The target is an SH3 domain-containing protein from Actinomadura: MKTWQTAALAVPLITFSMLAPAQAEASQTARPRPVHTCRWNVIRVHDHHVLRVRTGPGRRFRVVGHLRHDARRVPGDCRKSRHGWVYLHRPKGWADGHFLRKVR

The starting binder is a nanobody, numbered sequentially along its chain: QVQLQESGGGSVQAGGSLRLSCVASGSIDNIGMMDWYRQAPGKQRELVAGIFYYGQTRYGDFVKGRFTISRDNAKNTVYLQMDSLKPEDTAVYYCAAIYGDDGDIAPIYWGHGTQVTVSS

Folding the sequences together gives this model.
Amino acid sequence: MKTWQTAALAVPLITFSMLAPAQAEASQTARPRPVHTCRWNVIRVHDHHVLRVRTGPGRRFRVVGHLRHDARRVPGDCRKSRHGWVYLHRPKGWADGHFLRKVR
Amino acid sequence: QVQLQESGGGSVQAGGSLRLSCVASGSIDNIGMMDWYRQAPGKQRELVAGIFYYGQTRYGDFVKGRFTISRDNAKNTVYLQMDSLKPEDTAVYYCAAIYGDDGDIAPIYWGHGTQVTVSS
Repeated sequence: MKTWQTAALAVPLITFSMLAPAQAEASQTARPRPVHTCRWNVIRVHDHHVLRVRTGPGRRFRVVGHLRHDARRVPGDCRKSRHGWVYLHRPKGWADGHFLRKVR
Repeated sequence: QVQLQESGGGSVQAGGSLRLSCVASGSIDNIGMMDWYRQAPGKQRELVAGIFYYGQTRYGDFVKGRFTISRDNAKNTVYLQMDSLKPEDTAVYYCAAIYGDDGDIAPIYWGHGTQVTVSS
């Protein structure tokens, strides 16, 4: 009976958006840097499985998407987070970099 | 294990509408997300829409408001309402169930698919 439950749970107010404006602190001569997008292939995920995409860089963060085991050239940030997570642009969210390989 | 049965596919003219259904049965207690994917000949399977156990929805970029995913918990059924259909929407549409919310990878189970054909 409970195959899906709408969890009307309060989403934590803390979002990752608090960090994006840090670039607004650029000095008088700073210009917007070009958006750096890299491409990533999913690796080390067997067929019949998917790679989770989360709201933040860690397993404690809520799942917001998935990538197929054979997904290729997924757009994302070029740098991994401190703990090895990659911010993906499509879908938007974080995935564990252990399962991603940067490609040209 | 879960069993997924799609229905509601068929042929429609461009601009028309279809409603797909996916009934889940079997081991359904730990499903974290139900998705619709599609695959056209010669193309990779791509996400159309998904609905999480907490109710949030997600759509592929190409959908842009034309499709709506919803669910009926009493019937263990997920729906895909497809409006303003275009010939490029022609594909086999698959229901998928993705288990759990822990770890980095998750098992995914697929239905058999239902054909949608949109003629100009």

All structures and effects on binding described here come from computation, and none was measured in an experiment.

## Candidate 1

With I28→Q + I108→S, predicted binding is greatly reduced, and no reliable binding position emerges. I28, in CDR1, has no stable target contact, whereas I108, in CDR3, rests against target H48, H49 and V50 and forms a backbone hydrogen bond with H48. Losing that hydrophobic side chain is the likelier cause, though the changes are not separated. The starting design remains the current lead.

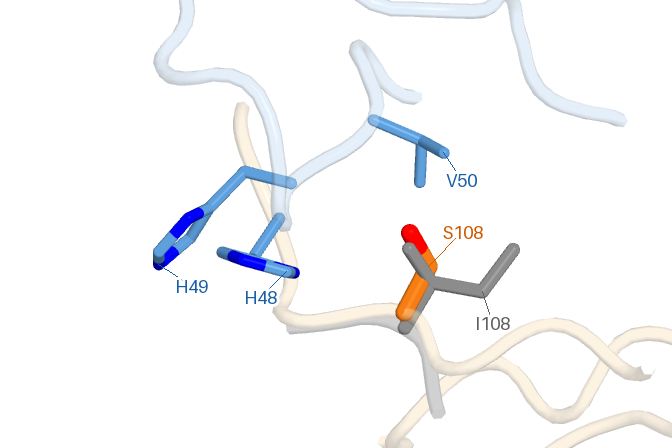
I108→S beside target H48, H49 and V50, with the old side chain gray, the new one orange and target residues blue. Here and below, any dashes link polar atoms that lie close in one sampled model; the description keeps to bonds found in a majority of the models.

## Candidate 2

G103→R, in CDR3, decreases predicted affinity. Like glycine, arginine keeps backbone hydrogen bonds to target R52 and R54, and binder D101 even gains a salt bridge with target R52. The cost may come from placing a positive charge among arginines, or from losing glycine's flexibility.

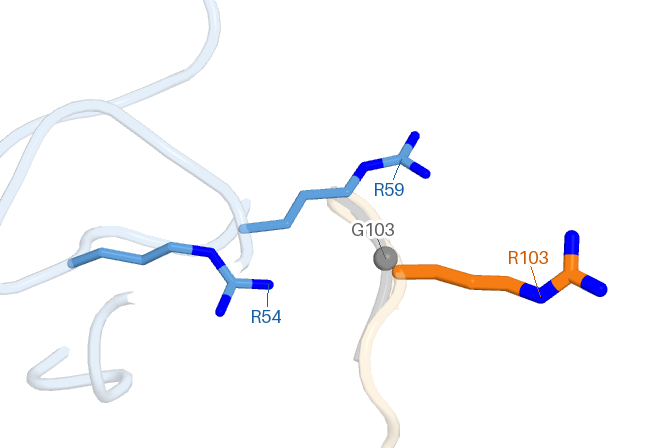
G103→R with target R54 and R59.

## Candidate 3

Predicted binding is reduced by D104→T + A106→V, both in CDR3. Threonine gives up the salt bridge to target R59, though it also removes a negative charge near target D96. Valine adds contact with target R52, but the binder shifts, and its M33, Y54 and I98 lose packing against target H66, R62 and V50, respectively. Either change could be responsible.

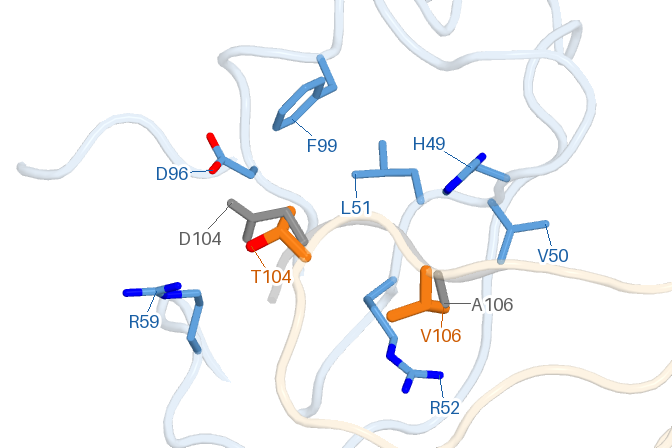
D104→T + A106→V among target V50, R52, R59, D96 and F99.

## Candidate 4

M33→K + A106→W sharply decreases predicted affinity, leaving the binder's placement uncertain. In the current lead, M33 of CDR1 lies against target H66, and A106 pairs its backbone with target V50. Tryptophan may be too bulky for so close an approach, and lysine may be unwelcome on this arginine-rich surface.

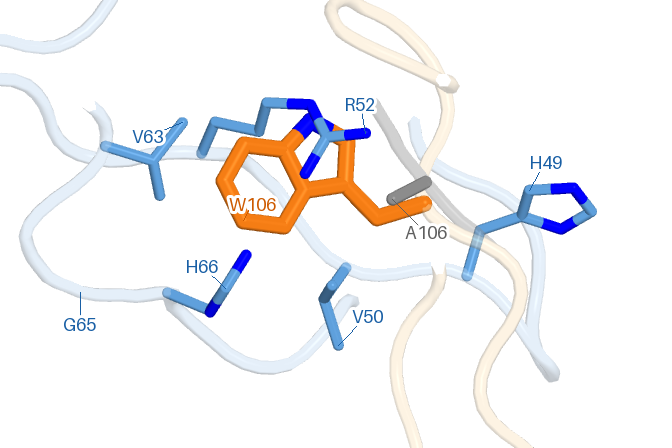
A106→W, overlaid on the current lead's pose, with target V50, R52 and H66.

## Candidate 5

For I105→S + P107→A, predicted binding is strongly reduced and no dependable complex is found. I105 normally nestles among target V45, H49, L51 and F99, while P107 touches target H49. Together, these CDR3 changes strip away nonpolar surface and proline's rigidity, which probably weakens the loop's hold.

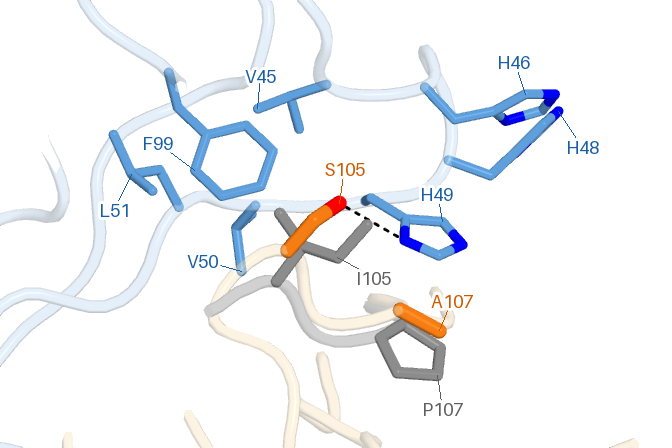
I105→S + P107→A near target V45, H49, L51 and F99.

## Candidate 6

I108→Y causes a large decrease in predicted affinity, with no convincing docked arrangement. This single change shows that position 108 is sensitive in its own right. The surface formed by target H48, H49 and V50 apparently suits isoleucine's compact, branched shape much better than a large aromatic ring.

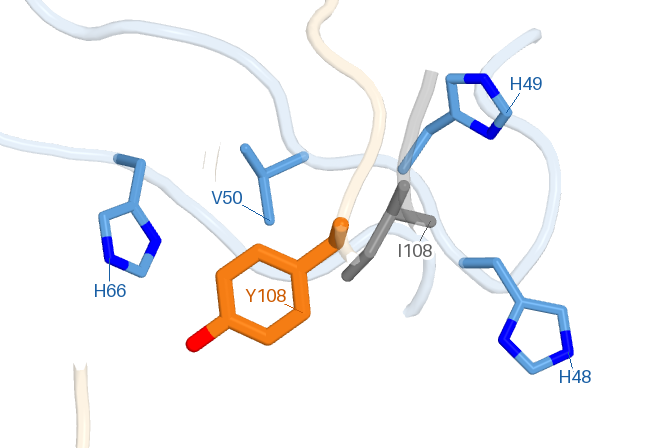
I108→Y with target H48, H49, V50 and H66.

## Candidate 7

Predicted affinity decreases with I105→R. Arginine still reaches target V45, H49 and F99, but loses L51 and gains no salt bridge. This largely hydrophobic patch seems to prefer a nonpolar occupant to a long, charged one.

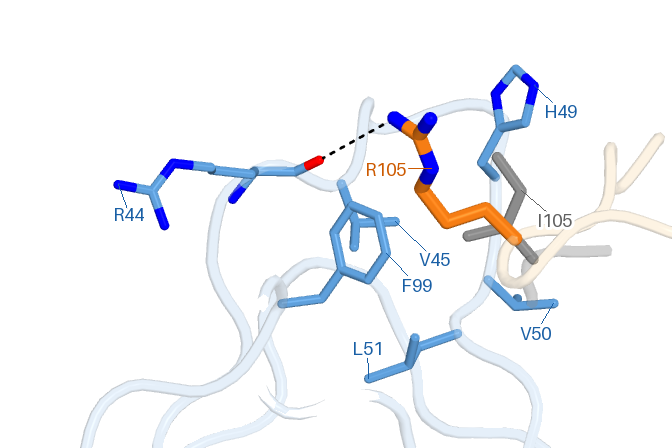
I105→R among target V45, H49, L51 and F99.

## Candidate 8

When CDR3 carries D102→N + I108→V, predicted binding is reduced. The backbone hydrogen bond at binder position 102 moves from target R52 to R54, and binder D101 gains a salt bridge with target R52. Valine keeps all of isoleucine's partners. The contacts give no clear explanation, although one change removes a negative charge near arginines and the other trims hydrophobic surface.

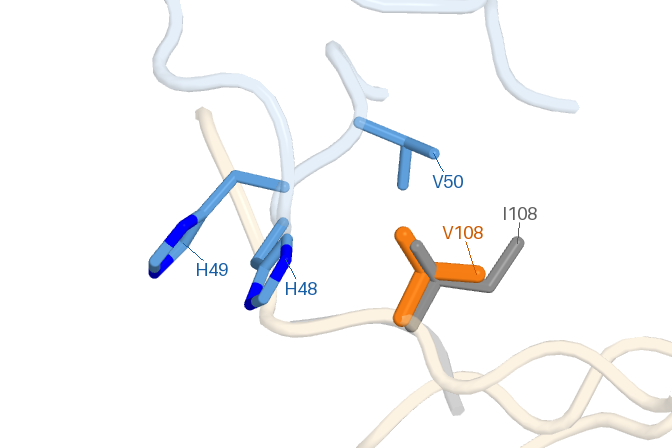
I108→V against target H48, H49 and V50.

## Candidate 9

I98→L, in CDR3, lowers predicted affinity. Leucine touches target V50 and H66 just as isoleucine does, but the binder shifts and its D101 comes against target V63. The two side chains are isomers, so the position of the branch probably matters for seating the loop.

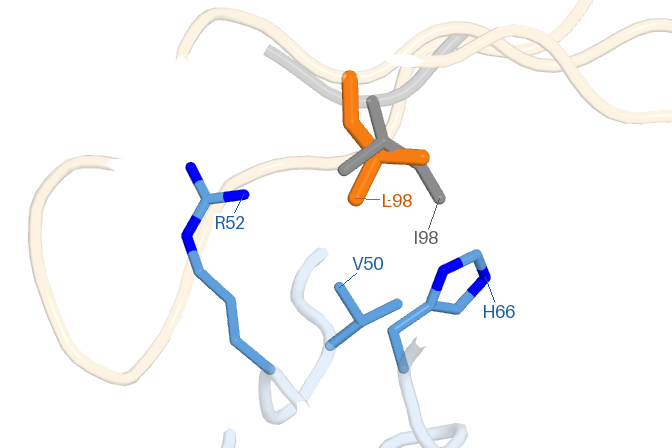
I98→L with target V50, R52 and H66.

## Candidate 10

Y53→F, in CDR2, leaves predicted binding essentially unchanged. Tyrosine has no lasting target contact here, while phenylalanine meets target W4. The added contact brings no clear benefit, so the starting design is still the current lead.

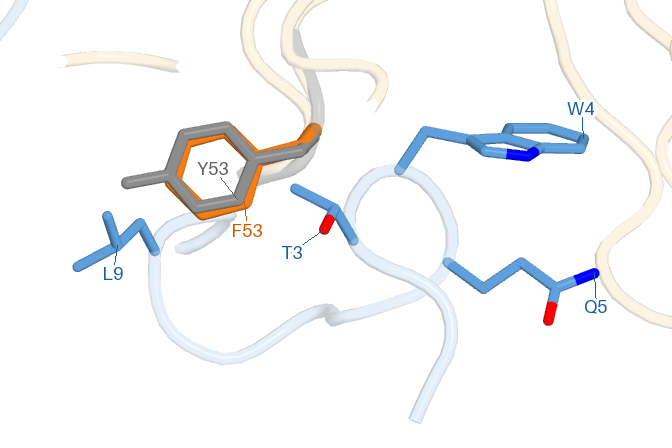
Y53→F near target T3, W4 and Q5.

## Candidate 11

With D104→F + I108→S, predicted affinity decreases steeply, and the binder finds no well-defined position. Phenylalanine cannot reproduce aspartate's salt bridge to target R59, and serine offers little to pack against target H48, H49 and V50. Both candidates containing S108 fare similarly, so the effect of phenylalanine itself is unknown.

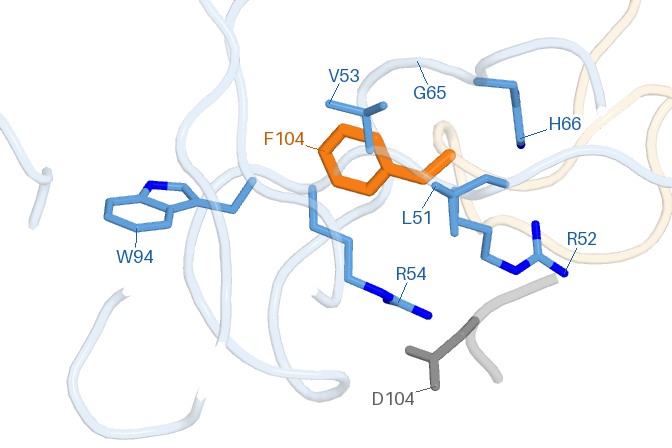
D104→F, overlaid on the current lead's pose, with target L51, R52, R54 and W94.

## Candidate 12

Predicted binding is much reduced by R58→L + I98→S, and no trustworthy complex results. R58, in CDR2, only grazes target V64 and G65, whereas I98 sits against target V50 and H66. Since even leucine is unfavorable at binder position 98, small, polar serine is the stronger suspect.

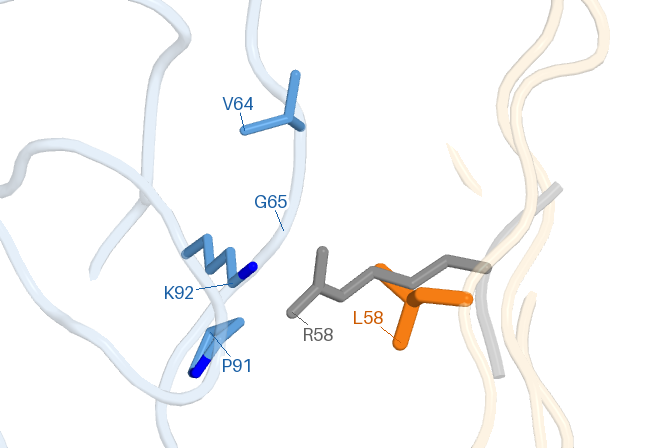
R58→L near target V64, G65, P91 and K92.

## Candidate 13

With G32→E + M33→E, in CDR1, predicted binding is improved. Glycine has no stable contact, but E32 forms a salt bridge with target R52 and leans on target V63. E33 replaces methionine's packing on target H66 with a hydrogen bond, and binder D101 also gains a salt bridge with target R52. Acidic side chains plausibly complement this basic surface, though their separate contributions are unknown. This candidate becomes the current lead.

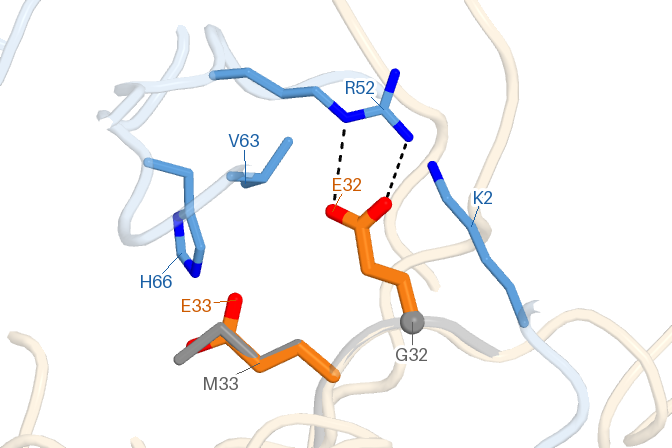
G32→E + M33→E with target R52, V63 and H66, the earlier binder overlaid on the candidate's pose.

## Candidate 14

I31→V + Y54→S decreases predicted affinity. I31, in CDR1, merely brushes target W4, but Y54, in CDR2, lies against target R62 and hydrogen-bonds to the backbone of target V63. Neither replacement holds a contact, and binder E32 loses its packing on target V63. A new hydrogen bond from binder Q56 to target R62 does not compensate. The missing tyrosine probably matters most.

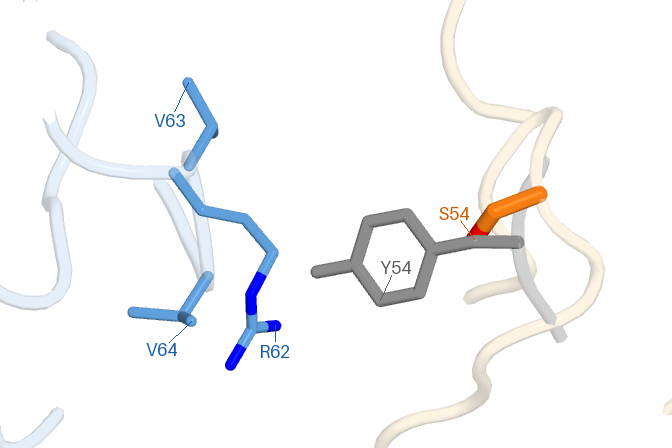
Y54→S beside target R62, V63 and V64.

## Candidate 15

Predicted affinity increases with D101→T + D104→E, in CDR3. T101 keeps the backbone hydrogen bond to target R52 but gives up the salt bridge, and binder Y37 loses contact with target R68. E104, one carbon longer than aspartate, bridges to target R54 as well as R59, adds packing on target W85, and no longer puts its charge close to target D96. That reach may explain the gain, though neither change is tested alone. Both enter the current lead.

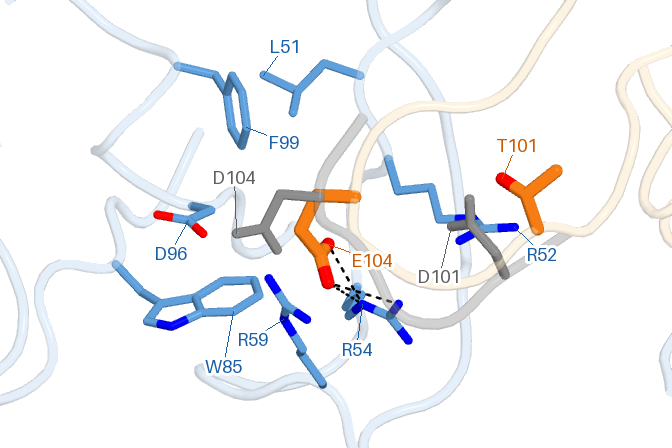
D101→T + D104→E among target R52, R54, R59, W85 and D96.

## Candidate 16

Y59→K + Y99→N reduces predicted binding. Binder position 59, in CDR2, has no stable target contact either way, and position 99, in CDR3, only skims target R52. Elsewhere, binder E32, I51 and N76 lose contacts with target V63, W4 and Q5, respectively. The tyrosines may support the loops, but direct contacts do not explain the result.

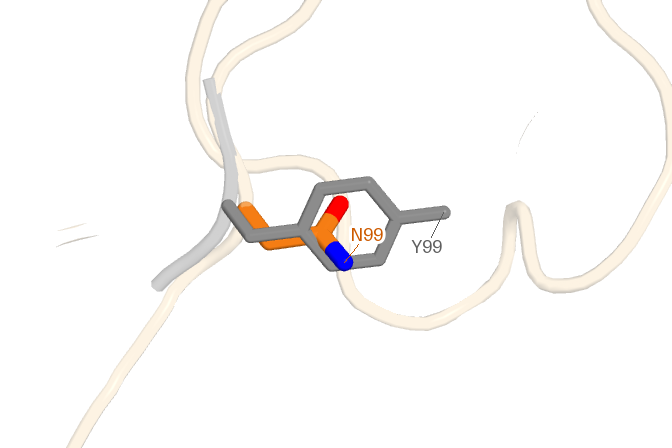
Y99→N, with the current lead overlaid on the candidate's pose and no target residue near enough to draw.

## Candidate 17

With A106→S, predicted binding is improved. Serine keeps the backbone pairing with target V50 and adds a hydrogen bond to target R52. Binder F52 gains contact with target H66, while hydrogen bonds from binder N76 to target Q5 and binder G103 to target R54 disappear. A small hydroxyl-bearing side chain seems to supply a polar partner without crowding the site. The current lead takes on this change.

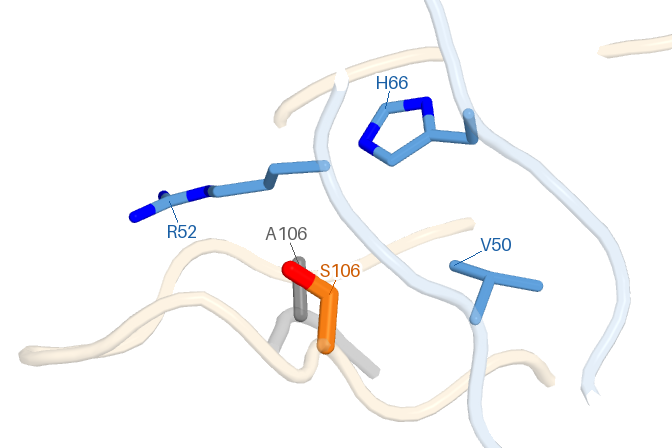
A106→S with target V50, R52 and H66.

## Candidate 18

F52→L + E104→D greatly decreases predicted affinity. Binder F52, in CDR2, covers target V63, V64 and H66, whereas leucine only just reaches the valines. D104 forms salt bridges with target R54 and R59, but loses packing on target W85, D96 and F99 and brings its charge near D96 again. Binder E32 and Y54 also lose packing on target V63 and R62, respectively. Both changes plausibly contribute, and neither is kept.

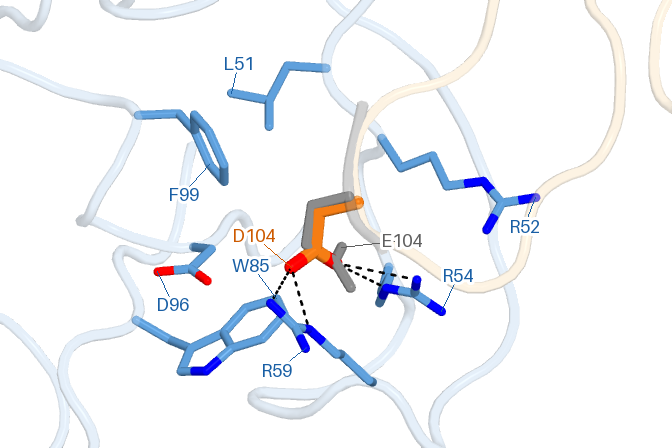
E104→D among target R54, R59, W85, D96 and F99.

## What the predictions favor

The best design is candidate 17, which carries G32→E + M33→E + D101→T + D104→E + A106→S and has far higher predicted affinity than the start. Its sequence is: QVQLQESGGGSVQAGGSLRLSCVASGSIDNIEEMDWYRQAPGKQRELVAGIFYYGQTRYGDFVKGRFTISRDNAKNTVYLQMDSLKPEDTAVYYCAAIYGTDGEISPIYWGHGTQVTVSS

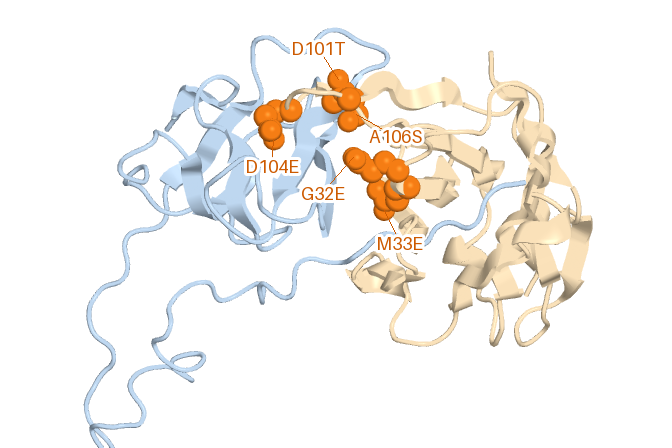
The final complex, with the target pale blue, the binder pale orange and side chains that differ from the start as orange spheres.

The predictions favor a CDR3 whose backbone pairs with target H48, V50 and R52 through binder positions 108, 106 and 104. Isoleucine is preferred at binder positions 98, 105 and 108, covering the surface around target V45, H49, V50 and L51. In CDR2, the aromatic F52 and Y54 appear worth keeping against target R62 to V64.

Around this core, the favored designs offer acidic or polar partners: E32 and S106 for target R52, E33 for target H66, and E104 for target R54. Of these, only serine is tested alone. Placement seems to matter more than total charge, since neutral T101 is accommodated.

The predictions argue against arginine at binder positions 103 and 105, leucine at 98 and tyrosine at 108. Less certainly, because the changes come in pairs, they also discourage bulk at 106 and shrinking the hydrophobic or aromatic side chains that carry the interface.